Changing an antibody Fv against a DUF4440 domain-containing protein

The target was a DUF4440 domain-containing protein from an unclassified Rhodococcus, and the binder was an antibody Fv. Every structure and outcome here came from comparing computer predictions, and none was measured.

Target sequence: MAIEHVIGLEKALLDPATRSSQTELDRLLDPSFEEIGASGRLWTRREMIAALIDAPESEPIKSANFNGRRIADDIVHVTYETWHEDRHARRSSWWRRVDAGWTLLFHQGTPIQAVARKRSADIKTALPR

Starting design: VH: QVQLQQSGADLVRPGASVKLSCTASGFTFTDYLMHWVKQRPEQGLEWIGRINPKTGKAKYAPKFQDKATLTADTSSNTAYLQLSSLTSEDTAVYYCGRIGDYDSWGQGTTLTVSS VL: DIVMTQSQKLMSTSVGDRVSITCKASQIVFQFVAWYQQKPGQSPKPLIYLASKRYTGVPDRFTGSGSGTDFTLTINNVQSDDLADYFCLQDFKSPYTFGAGTKLELK

Modelled complex:
Amino acid sequence: MAIEHVIGLEKALLDPATRSSQTELDRLLDPSFEEIGASGRLWTRREMIAALIDAPESEPIKSANFNGRRIADDIVHVTYETWHEDRHARRSSWWRRVDAGWTLLFHQGTPIQAVARKRSADIKTALPR
Amino acid sequence: QVQLQQSGADLVRPGASVKLSCTASGFTFTDYLMHWVKQRPEQGLEWIGRINPKTGKAKYAPKFQDKATLTADTSSNTAYLQLSSLTSEDTAVYYCGRIGDYDSWGQGTTLTVSS
Amino acid sequence: DIVMTQSQKLMSTSVGDRVSITCKASQIVFQFVAWYQQKPGQSPKPLIYLASKRYTGVPDRFTGSGSGTDFTLTINNVQSDDLADYFCLQDFKSPYTFGAGTKLELK
């Protein structure tokens, strides 16, 4: 139940409606949230929210092969794959239990033999792309 | 009980416009993209586009870019497909639906464009 | 646009048989293929998503397989109620595109 719920939250972060909502991002991202982008860039919570809110409308991120594991009483680890435009990546997320539910603590996307692409495109790798 | 209730059959003249409706119940309307699909016996199923009800932003297949307008009314949980400058090529059954992990389709609306 | 080709337009079978309906994408769509059943006068009914996952309420005699470009819907132990048109859909890349359909009829 907790694992399925957290996978649902991960899927919600892929949804364009959530990704364009300051309120939803504030609810789902842990105060300590960080992400490592495909280029190796470390993104802070503030940088990530700003980038998502300013991003133009794009195609939905396709996702599949979700797996969740409870690795501690208050930590769920989620892995999955995404396809967006011509980019394919494996994803890893750590979700933390808080009083009001679960928040995303950390995300990392790893490209799968990425097609050559501009470095600026990697900057728009959003949660959890 | 997830339901997508579509408006009834319509008979319209060439050159007119029409607005088809799709009312959602049993799920949170603003959490899902709403897709529209056209079906003709000899051309099969064609994806028209999708709308994000939360933002009101739509994406269209290129062939429908100048024919169709998608809108949504979150106060009534209703998505709309407006078709303009109607011709006999627009005679079809039109479906609204969710596509993907949560897949559900309305019953379809038959549109007949006749002189 | 990605073309979804169902090379079999009509298939005849008998109750109890196993039938395989194929669908080929013109470019890689990974596992983002769905299958639908449609009976005359009805809307399409979802059967399979993500190439191989059954929607709730779909009998386990319907199985989907494939990835990349080649996809198959298999109906084991065909029942008379399975008489319908079957369509594949790729939902990987806009515009989403459907196969032209395969009609299944009983001998």
């Amino acid at each position: 139940m907790a694992i399925e719920h957290v996978i649902g939250l991960e899927k919600a972060l892929l949804d364009p409606a959530t990704r364009s909502s300051q309120t939803e991002l504030d609810r789902l991202l842990d105060p300590s949230f960080e992400e490592i982008g495909a280029s190796g860039r470390l993104w802070t919570r503030r940088e990530m929210i700003a980038a998502l809110i300013d991003a133009p409308e794009s195609e939905p991120i396709k996702s599949a092969n979700f797996n969740g594991r409870r690795i501690a009483d208050d930590i769920v680890h989620v892995t999955y794959e995404t396809w967006h435009e011509d980019r394919h990546a494996r994803r890893s997320s750590w979700w933390r239990r808080v009083d009001a539910g679960w928040t995303l603590l950390f995300h990392q996307g790893t490209p799968i033999q990425a097609v050559a692409r501009k470095r600026s495109a990697d900057i728009k790798t959003a949660l959890p792309r | 009980q997830v339901q997508l209730q579509q408006s009834g059959a319509d008979l319209v003249r060439p050159g007119a416009s029409v607005k088809l409706s799709c009312t959602a119940s049993g799920f949170t309307f603003t959490d899902y993209l709403m897709h529209w699909v056209k079906q003709r016996p000899e051309q099969g199923l064609e994806w028209i586009g999708r709308i994000n009800p939360k933002t009101g932003k739509a994406k269209y297949a290129p062939k429908f870019q100048d024919k169709a307008t998608l809108t949504a009314d979150t106060s009534s949980n209703t998505a709309y497909l407006q078709l303009s400058s109607l011709t006999s090529e627009d005679t079809a059954v039109y479906y609204c639906g969710r596509i993907g992990d949560y897949d559900s389709w309305g019953q379809g609306t038959t549109l007949t464009v006749s002189s | 646009d990605i073309v979804m080709t169902q090379s079999q337009k009509l298939m005849s079978t008998s109750v109890g048989d196993r039938v395989s309906i194929t669908c080929k994408a013109s470019q890689i769509v990974f596992q983002f293929v769905a299958w639908y059943q449609q009976k005359p006068g009805q809307s399409p009914k979802p059967l399979i998503y993500l190439a191989s996952k059954r929607y709730t309420g779909v009998p386990d005699r319907f199985t989907g397989s494939g990835s990349g470009t080649d996809f198959t819907l298999t109906i084991n132990n065909v029942q008379s109620d399975d008489l319908a048109d079957y369509f594949c859909l790729q939902d990987f890349k806009s515009p989403y595109t459907f196969g032209a359909g395969t009609k299944l009829e009983l001998k």

Residues are numbered sequentially along each chain, not by an antibody numbering scheme. In the starting model, light-chain F30, Q31, F32 and F92 gathered around target W83, with Q31 also meeting target A64 and F32 lying along target K62, S63 and A64. Light-chain D91 held target K62 through a salt bridge and a backbone hydrogen bond, and light-chain S94 hydrogen-bonded to target E59.

Heavy-chain K57, K59 and R50 met a target loop, resting on E57, forming a salt bridge with E59 and lying against P60, respectively. On the target's helices, heavy-chain K54 rested on A17 and heavy-chain D101 paired with K11. This design served as the first lead.

1. Incorporating heavy-chain K57R + light-chain S94R was predicted to reduce affinity. K57 had rested on target E57 and S94 had hydrogen-bonded to target E59, but the new complex could not be modelled reliably. Arginine might seem suited to these acidic partners, yet it is far bulkier than serine and may not have fitted at position 94.

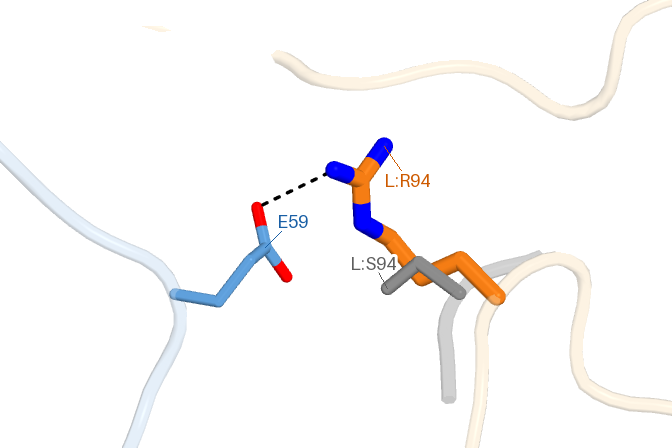
Light-chain S94R beside target E59, with the old side chain gray, the new one orange and target residues blue, as in all the close-ups. The close-ups each come from a single predicted structure, whose polar contacts are dashed; some don't hold up in repeat predictions, and the text doesn't count them.

2. Judged against the current lead, the heavy-chain R50K + light-chain F92R candidate had a far looser predicted hold on the target. R50 had lain against target P60 and F92 against target W83, and no dependable arrangement emerged afterward. Lysine kept the charge at position 50, whereas arginine replaced a nonpolar ring with a charge, which may have suited the tryptophan poorly.

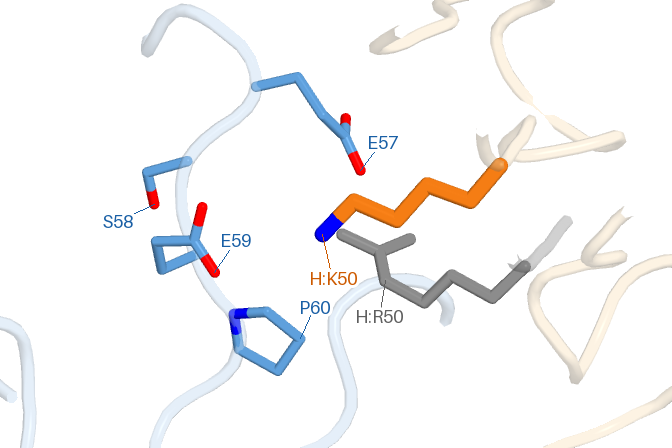
Heavy-chain R50K near target E57, S58, E59 and P60.

3. Our model estimated that light-chain L50F greatly diminished binding. The leucine had only grazed target S63 and A64, and with phenylalanine the antibody's placement became uncertain. A faint contact need not mean spare room, and the rigid ring may have crowded this target strand.

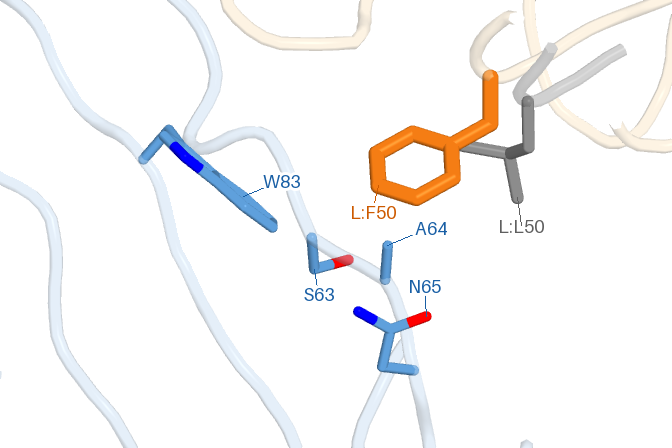
Light-chain L50F near target S63, A64, N65 and W83.

4. For heavy-chain R50K + light-chain D91Q, predicted affinity worsened sharply. R50 had met target P60 and D91 had gripped target K62, but the new contacts could not be trusted. Neutral glutamine cannot form a salt bridge, a plausible cause of the loss, although R50K could also have contributed.

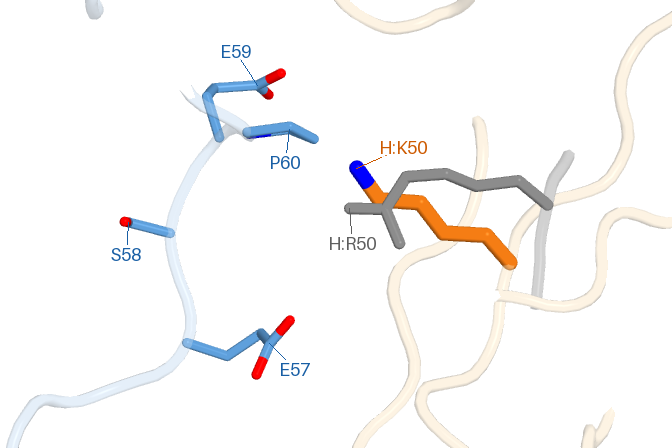
Heavy-chain R50K with target residues E57 through P60.

5. With heavy-chain R50Y + light-chain Q31E, modelled binding was essentially unaffected, and the lead stayed. Tyrosine lay against target P60 as arginine had, suggesting that a ring could serve there without a charge. E31 lost target A64 and only brushed target W83. Light-chain F32 also slipped off A64, while heavy-chain K54 gained a hydrogen bond to the backbone of target A17, so gains and losses may have cancelled.

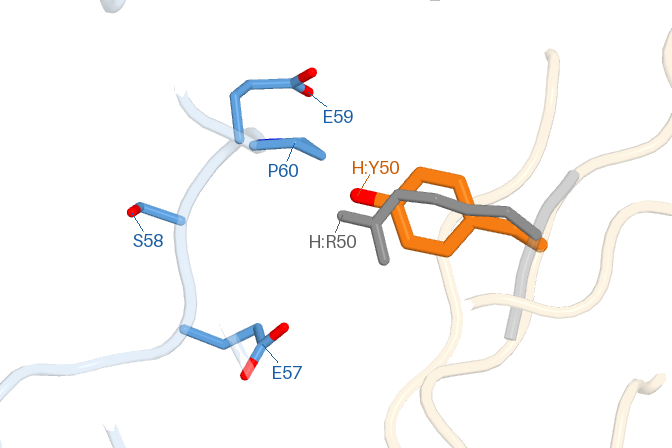
Heavy-chain R50Y alongside target E57, S58, E59 and P60.

6. Incorporating light-chain L50Y was predicted to reduce affinity greatly. The leucine's slight contact with target S63 and A64 gave way to an unsettled model of the complex. Tyrosine's hydroxyl offered no rescue over phenylalanine, and the two results suggested that aromatic bulk fitted badly here.

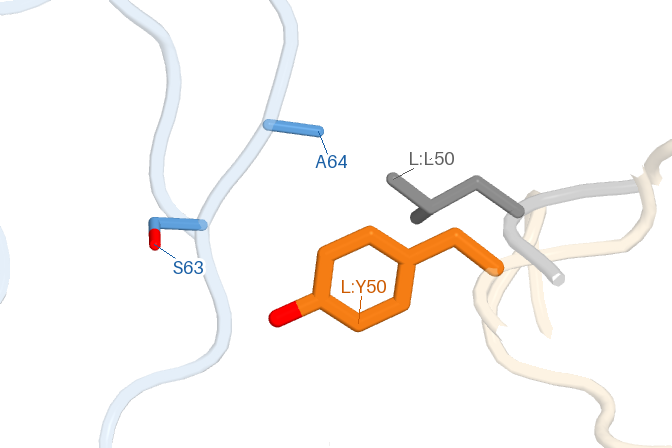
Light-chain L50Y next to target S63 and A64.

7. Against the current lead, the light-chain D91E + F92V candidate had a much looser computed hold. D91 had bound target K62 and F92 had leaned on target W83, but neither replacement could be placed with confidence. Glutamate kept the charge at a longer reach, while valine offered less surface than a ring. Either could have upset this part of the loop.

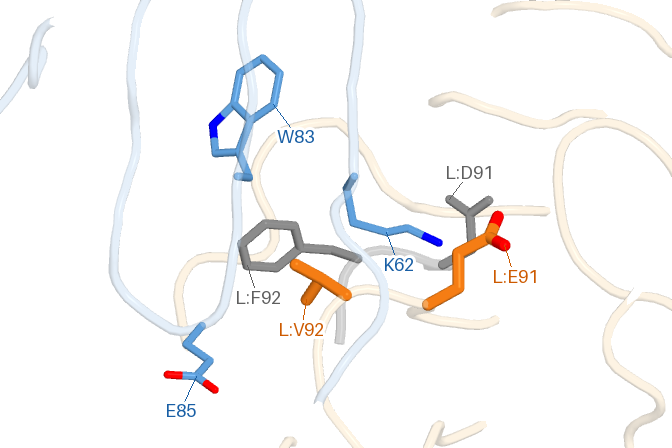
Light-chain D91E + F92V near target K62, W83 and E85.

8. The model estimated that light-chain K93H severely diminished binding. K93 had made no consistent contact with the target, and the histidine version gave no reliable complex, so contacts did not explain the result. An indirect effect on its loop, which carried D91, F92 and S94, was one possibility.

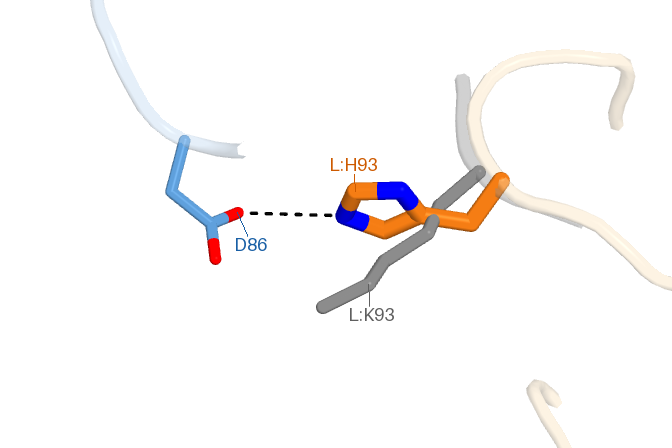
Light-chain K93H with target D86.

9. Next came light-chain D91I + F92P, and predicted affinity worsened greatly. The original residues had engaged target K62 and W83, whereas the new binding arrangement remained unresolved. Isoleucine offers no charge to a lysine, and proline both removes the aromatic ring and constrains the backbone, so the loop may have lost its chemistry and its shape.

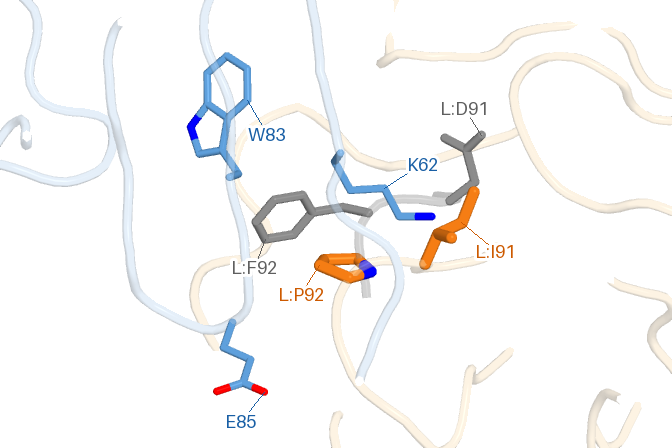
Light-chain D91I + F92P with target K62, W83 and E85.

10. With heavy-chain L33F + light-chain F32H, modelled binding suffered badly. L33 had just brushed target P60, while F32 had spanned target K62, S63, A64 and W83. The candidate found no trustworthy position on the target. Smaller, more polar histidine may have covered that surface poorly, or the added bulk at heavy-chain position 33 may have interfered.

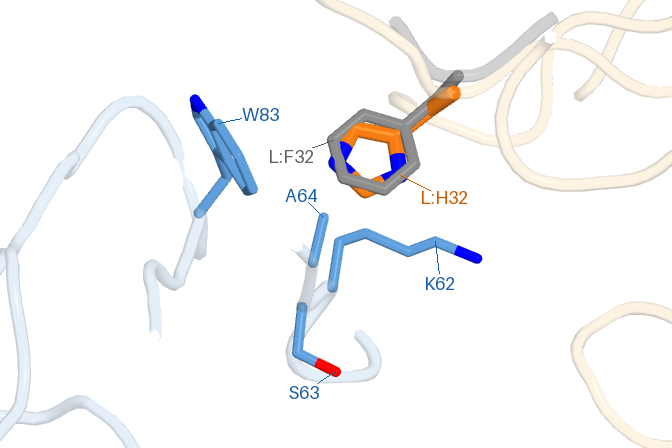
Light-chain F32H facing target K62, S63, A64 and W83.

11. Incorporating light-chain F30H + S94K was expected to reduce affinity. F30 had lain against target W83 and S94 had hydrogen-bonded to target E59, but the new model was too uncertain to read. As in candidate 1, a long, positive side chain at position 94 accompanied a loss. This hinted that small size mattered more than charge there, though neither candidate isolated the change.

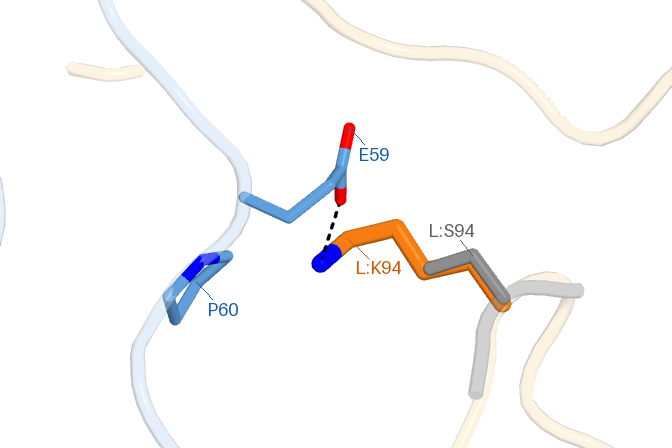
Light-chain S94K near target E59 and P60.

12. Compared with the current lead, the heavy-chain R50A + light-chain F92V candidate had a far looser predicted hold. Both changes shrank side chains that had rested on the target, at P60 and W83 respectively, and no convincing complex resulted. Lost surface was a plausible cause. Every replacement of F92 had fared badly, but always alongside another change.

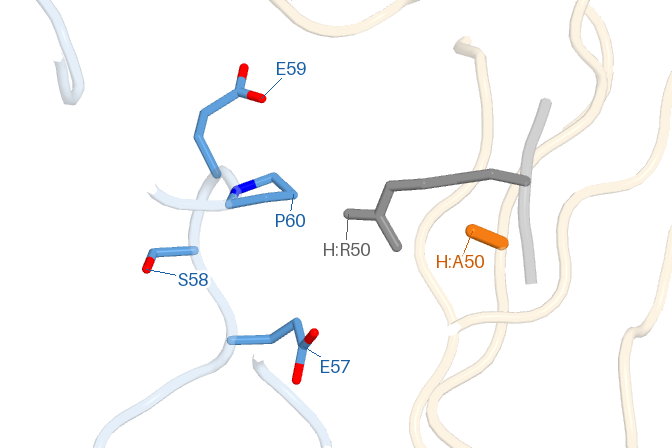
Heavy-chain R50A near target E57, S58, E59 and P60.

13. Our model estimated that light-chain F30Q + Y55A did not appreciably change binding, so the lead was kept. Glutamine rested on target W83 as phenylalanine had, and position 55 had no lasting target contact in either form. An aromatic ring thus appeared dispensable at position 30, perhaps because a flat amide can also lie against tryptophan.

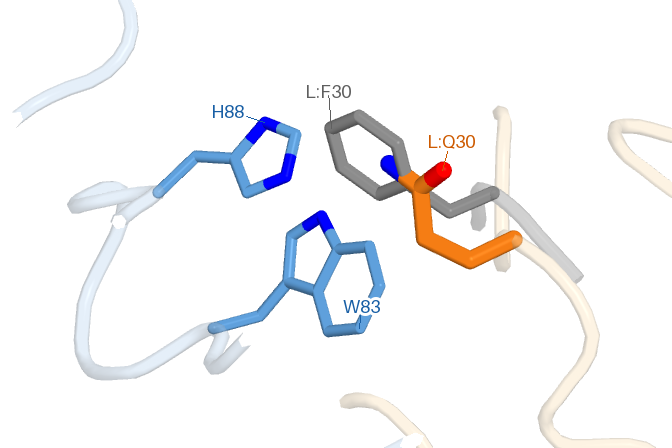
Light-chain F30Q with target W83 and H88.

14. For heavy-chain D31S + Y32H, predicted affinity improved, and this candidate became the current lead. D31 had grazed target D15, and serine brushed both D15 and A17. Histidine lightly touched target A17, where tyrosine had made no stable contact, while light-chain F32 lost target A64. Removing a negative charge near D15 may have eased repulsion, but the contacts were faint and the two changes were not separated.

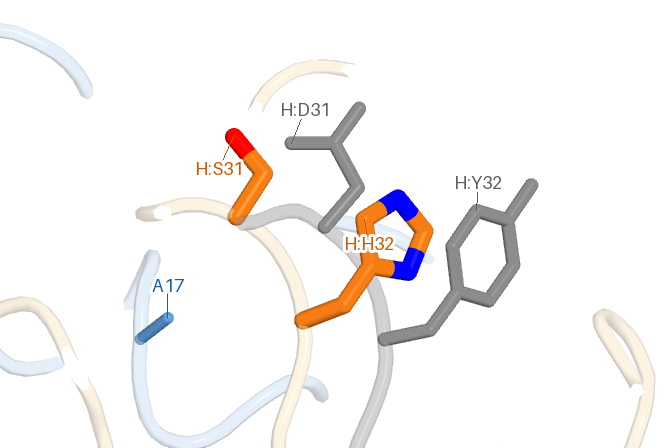
Heavy-chain D31S + Y32H near target A17.

15. With heavy-chain D101E + light-chain Q31M, modelled binding improved, and both changes were carried forward. E101 kept the salt bridge to target K11, and M31 kept the contacts with target A64 and W83. Since the partners were unchanged, any explanation was tentative. Glutamate's extra length may have eased the ion pair, and methionine may have better matched a nonpolar surface.

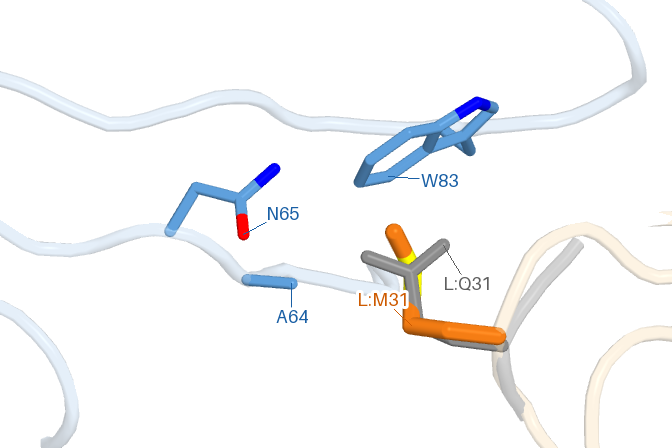
Light-chain Q31M beside target A64, N65 and W83.

16. Incorporating heavy-chain T55S + light-chain M31Q was predicted to leave affinity about the same, and the lead remained. T55 had skimmed target S20 and E57, while serine skimmed only E57. The restored glutamine met target A64 but no longer W83. This hinted that methionine was not essential to the previous gain, although T55S could have masked a loss.

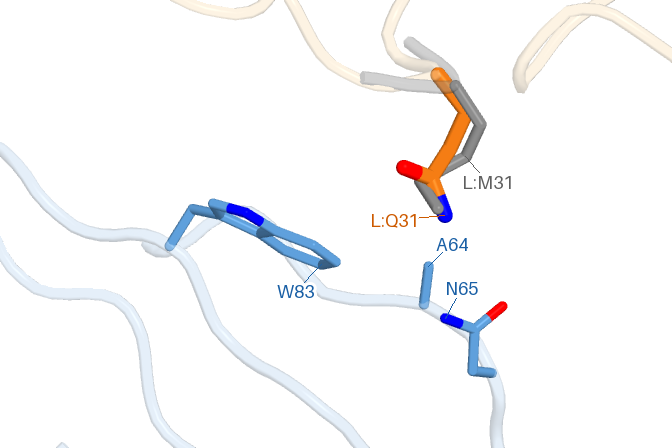
Light-chain M31Q beside target A64, N65 and W83.

17. Judged against the current lead, the heavy-chain K54T candidate had a firmer predicted hold and replaced it. Lysine had rested on target A17, whereas threonine settled against target S20. As a lone change, it could be credited with the gain. A short, uncharged side chain probably fitted this helical surface better than a long, flexible, charged one.

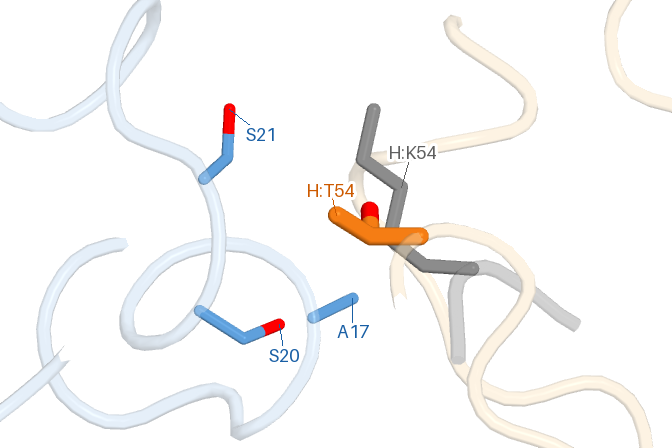
Heavy-chain K54T near target A17, S20 and S21.

The best design overall was candidate 17, which carried heavy-chain D31S + Y32H + K54T + D101E and light-chain Q31M. Its predicted binding was far better than that of the starting design, though the modelled interface was only moderately confident.

Final design: VH: QVQLQQSGADLVRPGASVKLSCTASGFTFTSHLMHWVKQRPEQGLEWIGRINPTTGKAKYAPKFQDKATLTADTSSNTAYLQLSSLTSEDTAVYYCGRIGEYDSWGQGTTLTVSS VL: DIVMTQSQKLMSTSVGDRVSITCKASQIVFMFVAWYQQKPGQSPKPLIYLASKRYTGVPDRFTGSGSGTDFTLTINNVQSDDLADYFCLQDFKSPYTFGAGTKLELK

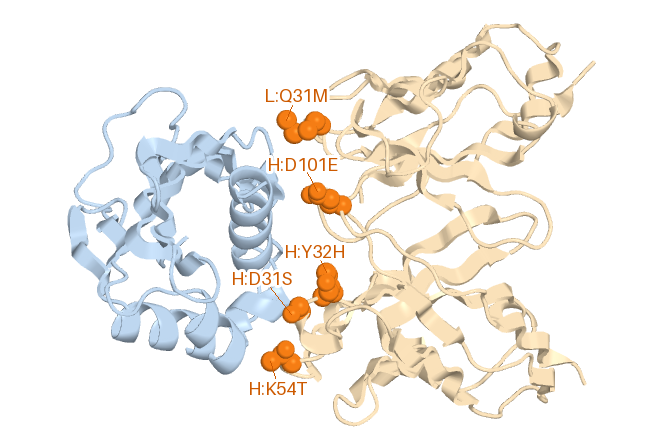
The whole final complex, with the target pale blue, the binder pale orange and side chains that differ from the start shown as orange spheres.

For this target, the predictions favored keeping the light-chain core. In the final model, F32 covered target K62, S63 and W83, while D91 supplied a short acid for K62 and F92 now also lay against that lysine. Light-chain F30 and M31 flanked target W83, and both positions appeared to accept glutamine. At the target's acidic loop, the predictions favored small, hydrogen-bonding light-chain S94 beside E59, with positive charge coming from heavy-chain R50 and K59. R50 also covered target P60, a role tyrosine could fill, and heavy-chain K57 rested on target E57.

The predicted gains came mostly with heavy-chain changes facing the target's helical region. The favored side chains were compact serine and histidine at positions 31 and 32 near target D15 and A17, threonine at 54 against target S20, and glutamate at 101 for target K11. Heavy-chain N52 also hydrogen-bonded to target S20, and L33 rested on target P16.

The predictions argued most clearly against aromatic rings at light-chain position 50 and histidine at light-chain position 93. On the weaker evidence of paired changes, they also discouraged replacing light-chain F32, D91 or F92, putting lysine or alanine at heavy-chain position 50, and placing a long, positive side chain at light-chain position 94.